The starting design is an 88-residue minibinder that sits on its target, a bacterial DUF1428 domain-containing protein, in two ways. Its first and third helices cover a largely hydrophobic patch, while a strand near its C-terminus, following an aspartate-rich loop, forms backbone hydrogen bonds with target strands on both sides.

Target: MLTAKLDDWHVAQIAKTVWMEQDALEYIEAVGDDVPEGKLTSFPMSVKLEEGEVVVFSWIRYTSREERDRILALVMADPRSQDHMSPESMPFDGKRMIFGGFIILVS

Starting design: SKSSWQQLAEFAIELAEAEEATDVDDAVEKLREFAAKKGLNVSENQIDFLANFIMFRIYSARRAADDDDDDDDDDGGVYVIMRYALKQ

The predicted pose of the binder on its target:
Amino acid sequence: MLTAKLDDWHVAQIAKTVWMEQDALEYIEAVGDDVPEGKLTSFPMSVKLEEGEVVVFSWIRYTSREERDRILALVMADPRSQDHMSPESMPFDGKRMIFGGFIILVS
Amino acid sequence: SKSSWQQLAEFAIELAEAEEATDVDDAVEKLREFAAKKGLNVSENQIDFLANFIMFRIYSARRAADDDDDDDDDDGGVYVIMRYALKQ
């Protein structure tokens, strides 16, 4: 219980470090708290959430699409990403992840 | 030396930059073929993640090439990932 919390926090801290060292502007990782299940659509439905699971949301900001692409390639190949992406570190279905690019409309 | 993950991730980046995958299933097969050829120790979860990454990069590159709209302000791009984790 406590160990699972520490492991999640530790993994997120490593990821933040790797992204920020490559000049990402912002890295936020948030765990769902009050996320409705929904009927037509919802955050839980988007990742086919099952009992005993919680949604996780990551927000990484870049200066441009070009910088995003550059930084993503460096992060994916970073040796420290090995620690997050080993079979033991990625025990979830990779098909239940979604991601996309956004433009900030208001800040 | 490079780990199995690093080798597969670098190959995935090369596929994405060359736009040499037609869909997720094609990307999965190419990643499996490369991993088998190189004797890499990787999981299906890692392959699935990288296949989706490849297709996102190709999708994004194609939209950029098709979009000659001049209102592309570079205010900053945001990359959002949604996934799950087990409750405590």

All structures and changes in binding described here are computed predictions, not measurements.

Step 1. What happens with Q46→R and D48→H in the binder's third helix, together with R83→K in its strand?

Result: Computed binding is about the same, so the starting design remains the running best. R46 loses a hydrogen bond to the target's M85 backbone, while H48 removes a negative charge near target D93. K83 keeps arginine's salt bridge to target E29. Losses and gains may cancel, but the combination cannot show this.

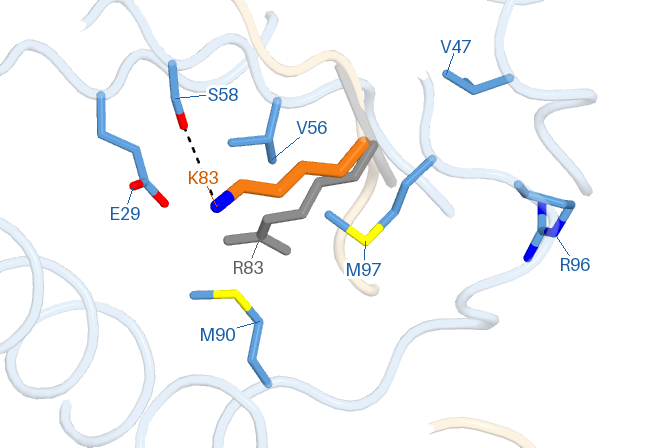
R83→K near target E29, V56 and M97, with the old side chain gray, the new one orange and target residues blue. Dashes in these pictures mark polar contacts in a single prediction; the text counts only contacts that most of the models share.

Step 2. What does G77→Y do at the start of the binder's strand?

Result: Predicted binding is stronger, and this becomes the running best. Glycine offers only a backbone hydrogen bond to target Y62. Tyrosine keeps it and lies against target S64, R65, R68, G101, F102 and I103, while binder G76 switches its backbone partner from target T63 to I104. The gain could come from added packing or from replacing a flexible glycine with a residue better suited to a strand.

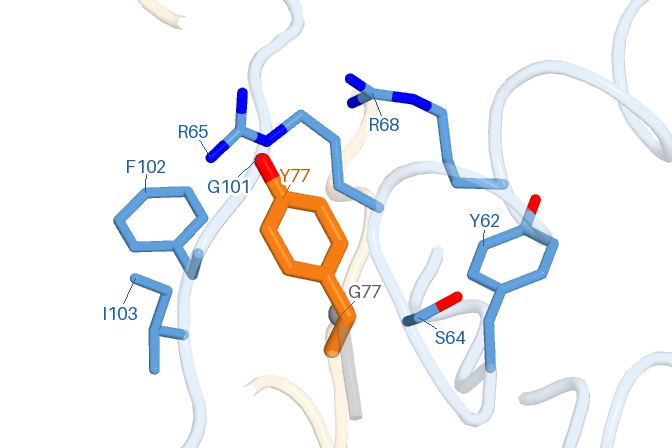
G77→Y among target Y62, S64, R65, R68 and F102.

Step 3. How does Y79→L, further along the strand, fare?

Result: The design is predicted to bind more tightly and becomes the running best. Leucine retains the backbone bond to target I60 and the contacts with target Y62, R68, L72 and F99, giving up G100. Binder F49 and I81 now also reach target F99. A smaller, nonpolar side chain may let its neighbours settle more closely.

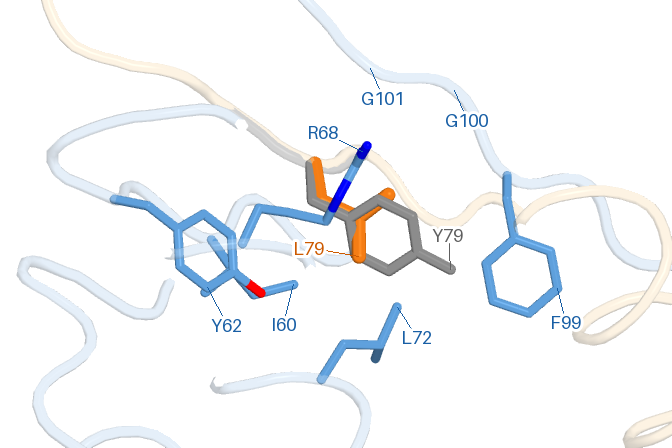
Y79→L beside target Y62, R68, L72 and F99.

Step 4. What comes of K87→R in the binder's tail?

Result: Computed binding holds level, and K87 stays. Both residues pair with the backbone of target G52 and touch V54. Arginine adds a hydrogen bond to the target's E53 backbone, with no evident benefit.

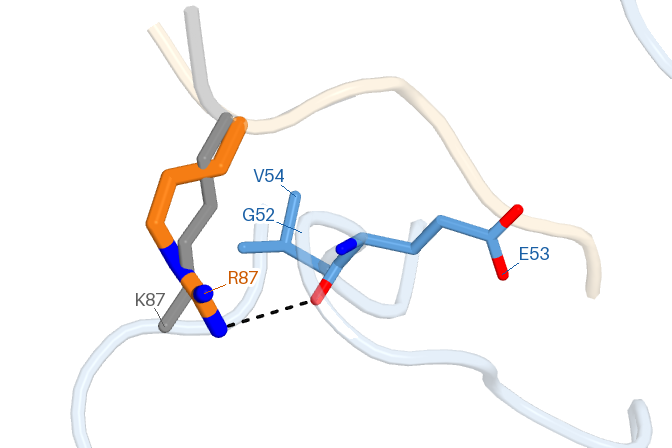
K87→R alongside target G52, E53 and V54.

Step 5. What is the effect of Y77→V in the strand?

Result: Predicted binding is essentially unchanged, and the running best keeps Y77. Valine preserves the backbone bond and touches only target Y62 and S64, losing most of the ring's contacts. This suggests that the earlier gain owes more to replacing glycine with a strand-friendly residue than to the ring itself.

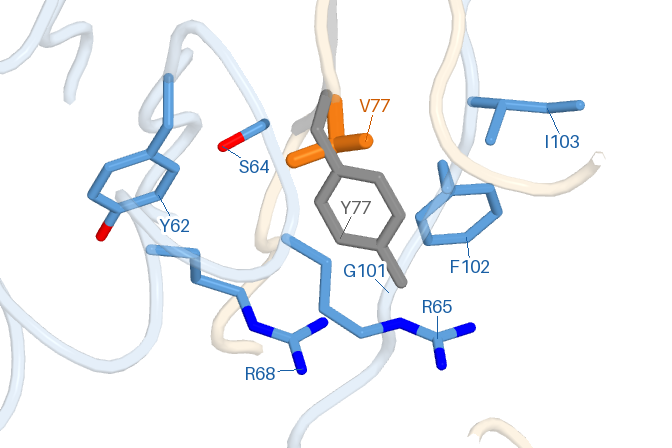
Y77→V with target Y62, S64, R65 and I103.

Step 6. How does the design respond to W5→V in its first helix?

Result: It is predicted to bind about as tightly, and W5 stays. Valine loses tryptophan's hydrogen bond to the target's M76 backbone and its contact with S81, but still meets Q82 and M85. A small hydrophobic group appears sufficient here.

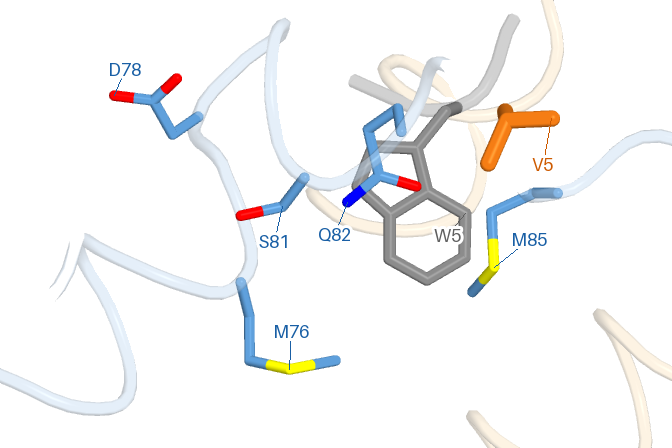
W5→V near target M76, S81, Q82 and M85.

Step 7. What follows from combining F49→Y in the third helix, L79→V in the strand and K87→D in the tail?

Result: Computed binding goes down, and none is kept. Y49 loses contact with target M76, and the shorter V79 no longer reaches target L72 or F99. D87 keeps lysine's contacts but puts an acid beside target E53. Any of these could contribute, and their effects cannot be separated.

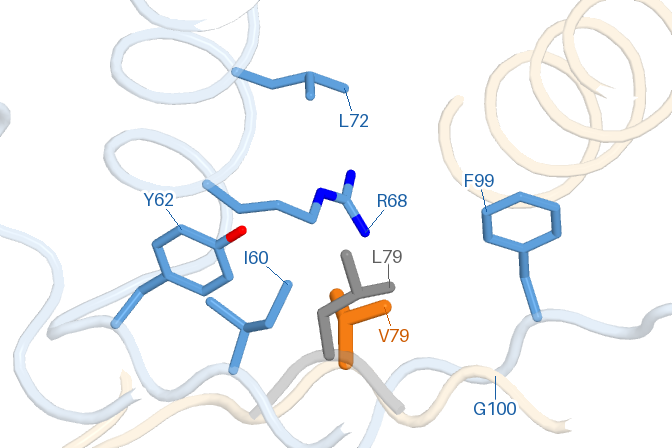
L79→V with target Y62, R68, L72 and F99.

Step 8. What does Q6→E do in the first helix?

Result: There is little change in computed binding, so Q6 remains. Glutamate rests against target P79 just as the similarly shaped glutamine does, and its charge finds no partner.

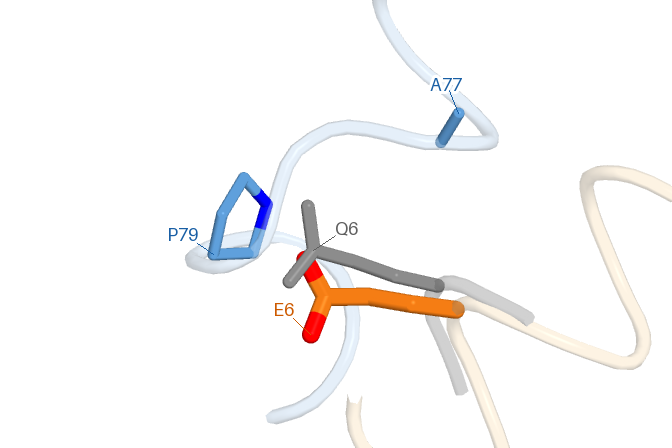
Q6→E next to target A77 and P79.

Step 9. And Q6→Y at the same position?

Result: Predicted binding is weaker, so Q6 again remains. Tyrosine touches target A77 instead of P79, and binder W5 loses target S81. Elsewhere, like charges draw together: binder R63 with target R65, and binder D71 with target E66. Since glutamate is tolerated, the ring's bulk may be shifting the binder.

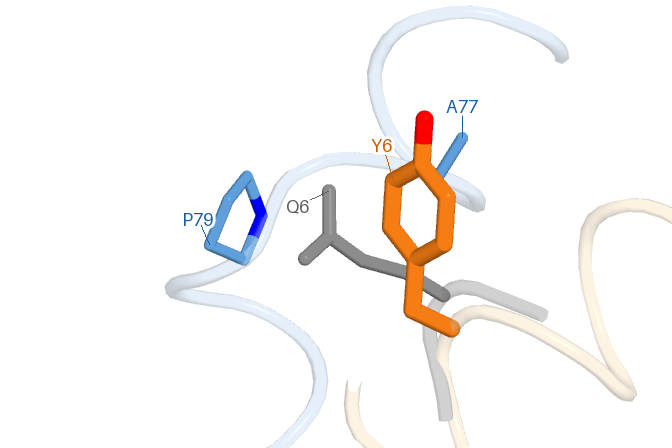
Q6→Y next to target A77 and P79.

Step 10. How does N45→T, early in the third helix, turn out?

Result: Computed binding stays about level, and N45 is retained. Threonine keeps the hydrogen bond to the target's F92 backbone but loses contact with M90. Either small polar residue seems able to serve this target loop.

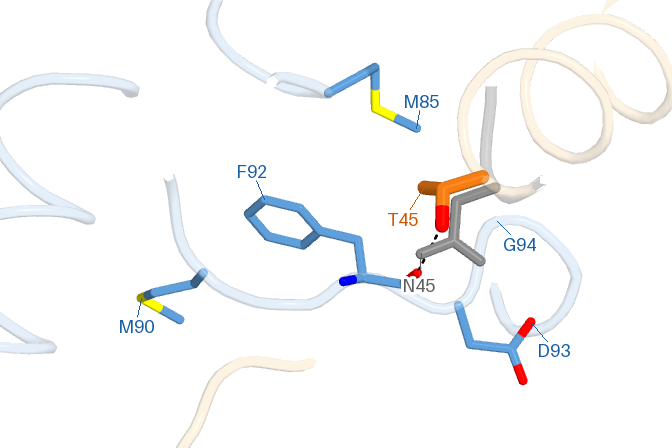
N45→T near target M90, F92 and D93.

Step 11. What happens with A9→F in the first helix, I81→T in the strand and Q88→I at the C-terminus?

Result: The design is predicted to bind far more weakly, and the running best stands. F9 presses against target M76, which alanine only grazes, and binder Q6 and I13 lose their contacts with target P79 and A73. T81 keeps its backbone bond to target S58 but trades W19 for M97, placing a hydroxyl among hydrophobic groups. I88 meets target A4 and K5, where glutamine makes little contact. Crowding at position 9 and polarity at 81 are plausible causes, though neither is isolated.

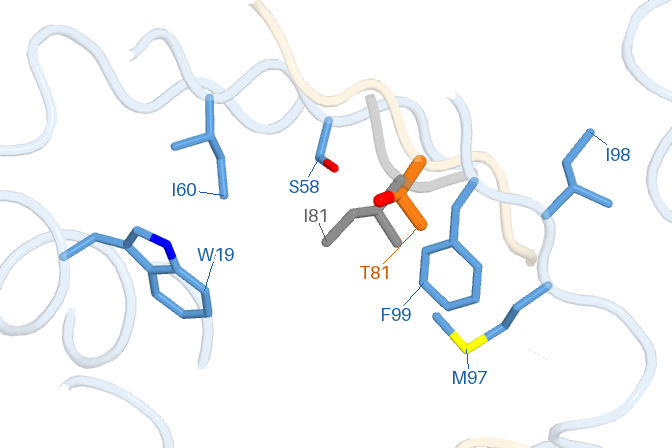
I81→T among target W19, S58, M97 and F99.

Step 12. What is the effect of M82→W in the strand?

Result: Predicted binding is much the same, and M82 stays. Tryptophan keeps the backbone bond to target I98 and the packing with F43, F57 and I98, exchanging V47 for F102. This hydrophobic site seems to accept extra bulk without rewarding it.

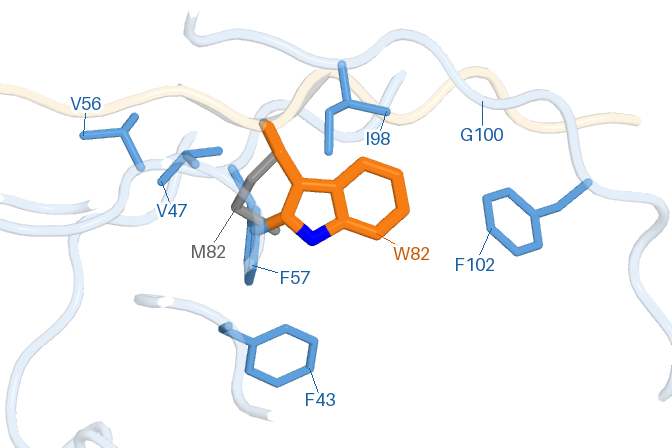
M82→W with target F43, V47, F57, I98 and F102.

Step 13. What comes of F53→T in the third helix?

Result: Computed binding goes down sharply, so F53 is kept. Phenylalanine spans target L72 and M76, whereas threonine reaches only M76. Binder F49 also loses target F99, and binder R57 loses its salt bridge to target D69. A small polar residue probably leaves this hydrophobic patch underfilled.

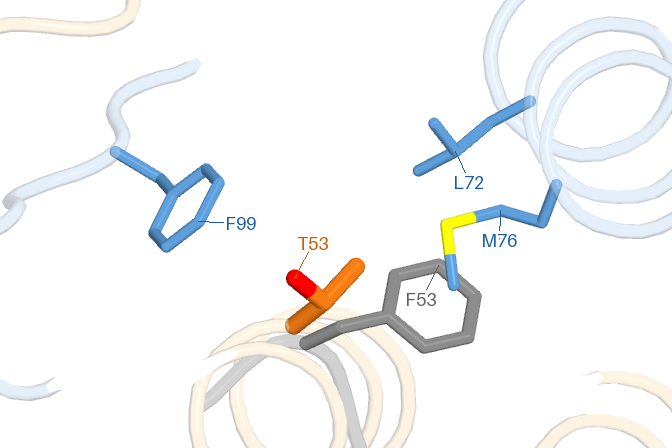
F53→T facing target L72, M76 and F99.

Step 14. How do the strand substitutions V80→I, R83→K and Y84→A fare together?

Result: Computed binding goes up, and all three enter the running best. The longer I80 adds target F57 and W59 to valine's contact with F102. K83 preserves arginine's interactions, including the salt bridge to target E29. A84 gives up tyrosine's packing and its hydrogen bond to target R96, and pairs backbone to backbone with target D93. Binder N45 and N52 gain hydrogen bonds to the target backbone at G94 and K95. Fuller packing at 80 or more room for that target loop may explain the gain, but no single substitution can be credited.

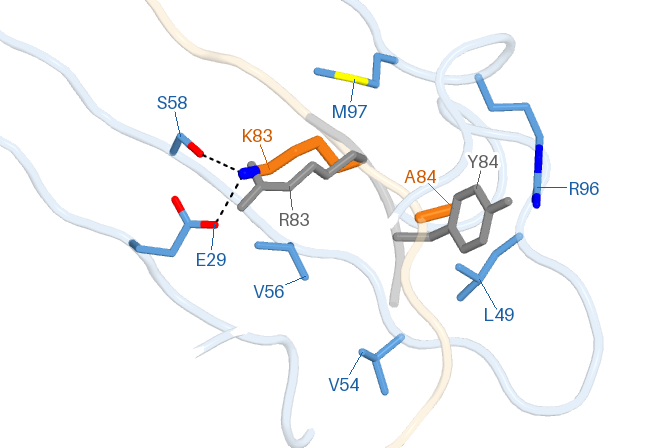
R83→K and Y84→A near target E29, V56, S58 and R96.

Step 15. What does F49→H do in the third helix?

Result: Predicted binding is far weaker, and F49 stays. Phenylalanine nestles among target M76, M85, M90, M97 and F99. Of these, histidine keeps only M90, and it hydrogen-bonds instead to the target backbone at P87 and G94. Binder S3 and W5 also lose their hydrogen bonds to the target. The new polar bonds apparently cannot replace a nonpolar ring in this methionine-rich pocket.

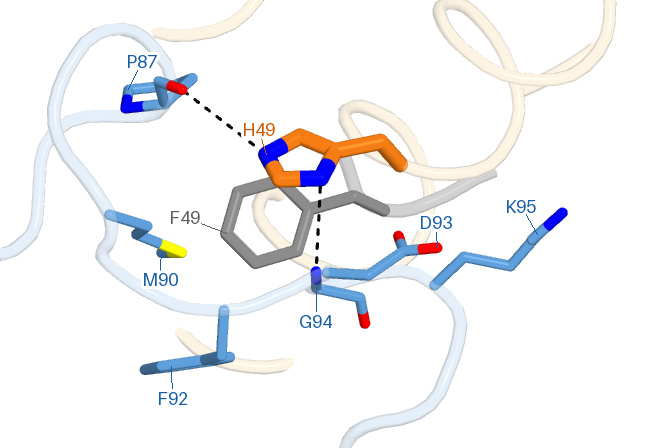
F49→H, with the old binder laid onto the new pose, near target P87, M90 and G94.

Step 16. How does S60→E, later in that helix, turn out?

Result: The design is predicted to bind more weakly, so S60 remains. Serine's hydrogen bond to target R68 becomes a salt bridge. That looks favorable, and the contacts do not explain the decline.

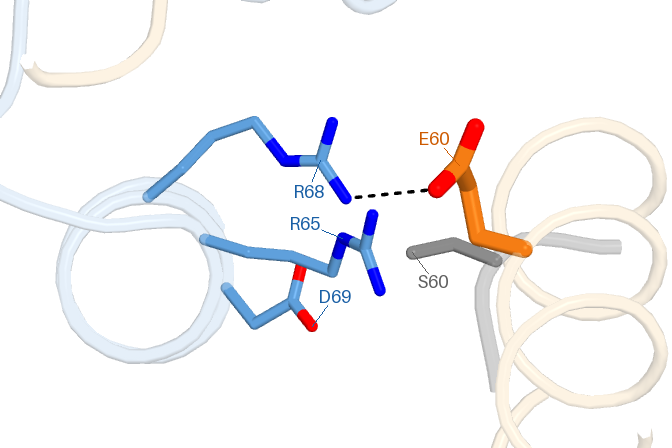
S60→E beside target R65, R68 and D69.

Step 17. What follows from D72→S in the binder's acidic loop?

Result: Computed binding hardly moves, and D72 stays. Aspartate forms a salt bridge with target R65 but also lies near the negative E66, while serine makes no lasting contact. Removing an attraction and a repulsion together may balance out.

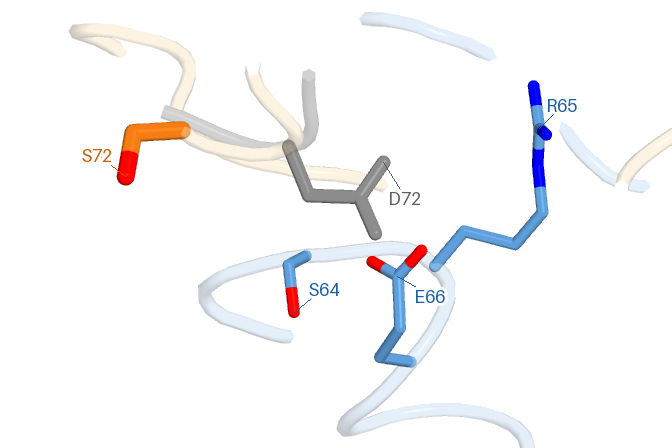
D72→S near target S64, R65 and E66.

The overall best is the design from step 14, which carries G77→Y, Y79→L, V80→I, R83→K and Y84→A, all in the strand. It is predicted to bind far more tightly than the starting design, and its interface is modelled with confidence.

Final design: SKSSWQQLAEFAIELAEAEEATDVDDAVEKLREFAAKKGLNVSENQIDFLANFIMFRIYSARRAADDDDDDDDDDGYVLIIMKAALKQ

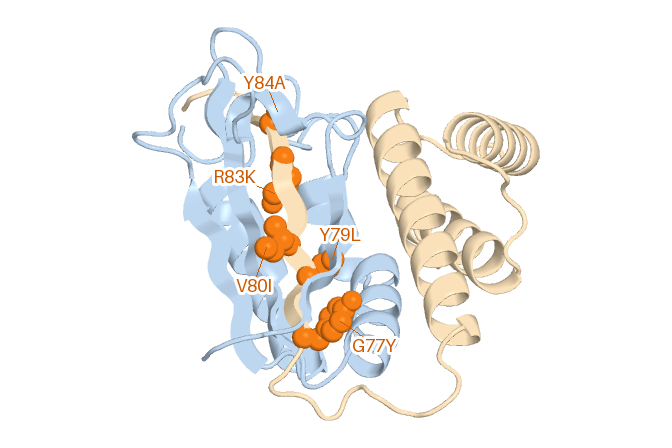
The whole final complex, with the target pale blue, the binder pale orange and side chains that differ from the start as orange spheres.

Against this target, the predictions favor a binder strand that pairs with the target backbone from position 77 through 85. They prefer tyrosine or valine to glycine at 77, and leucine to tyrosine at 79. Hydrophobic residues at 80, 81 and 82 suit the target's aromatic surface, with methionine or tryptophan acceptable at 82. Lysine or arginine at 83 supplies a positive partner for target E29, and I80, K83 and A84 are favored as a set.

On the binder's third helix, the predictions favor large nonpolar rings at 49 and 53, against the target's methionines, L72 and F99, flanked by small polar residues at 45 and 60. The clearest thing to avoid is a polar replacement for either phenylalanine. Tyrosine at 6 and glutamate at 60 also weaken predicted binding, while bulk at 9, valine at 79 and threonine at 81 are suspect only as parts of combinations. Binder positions 5, 72 and 87 tolerate the single substitutions tried, and an added hydrogen bond or salt bridge does not by itself mean stronger predicted binding.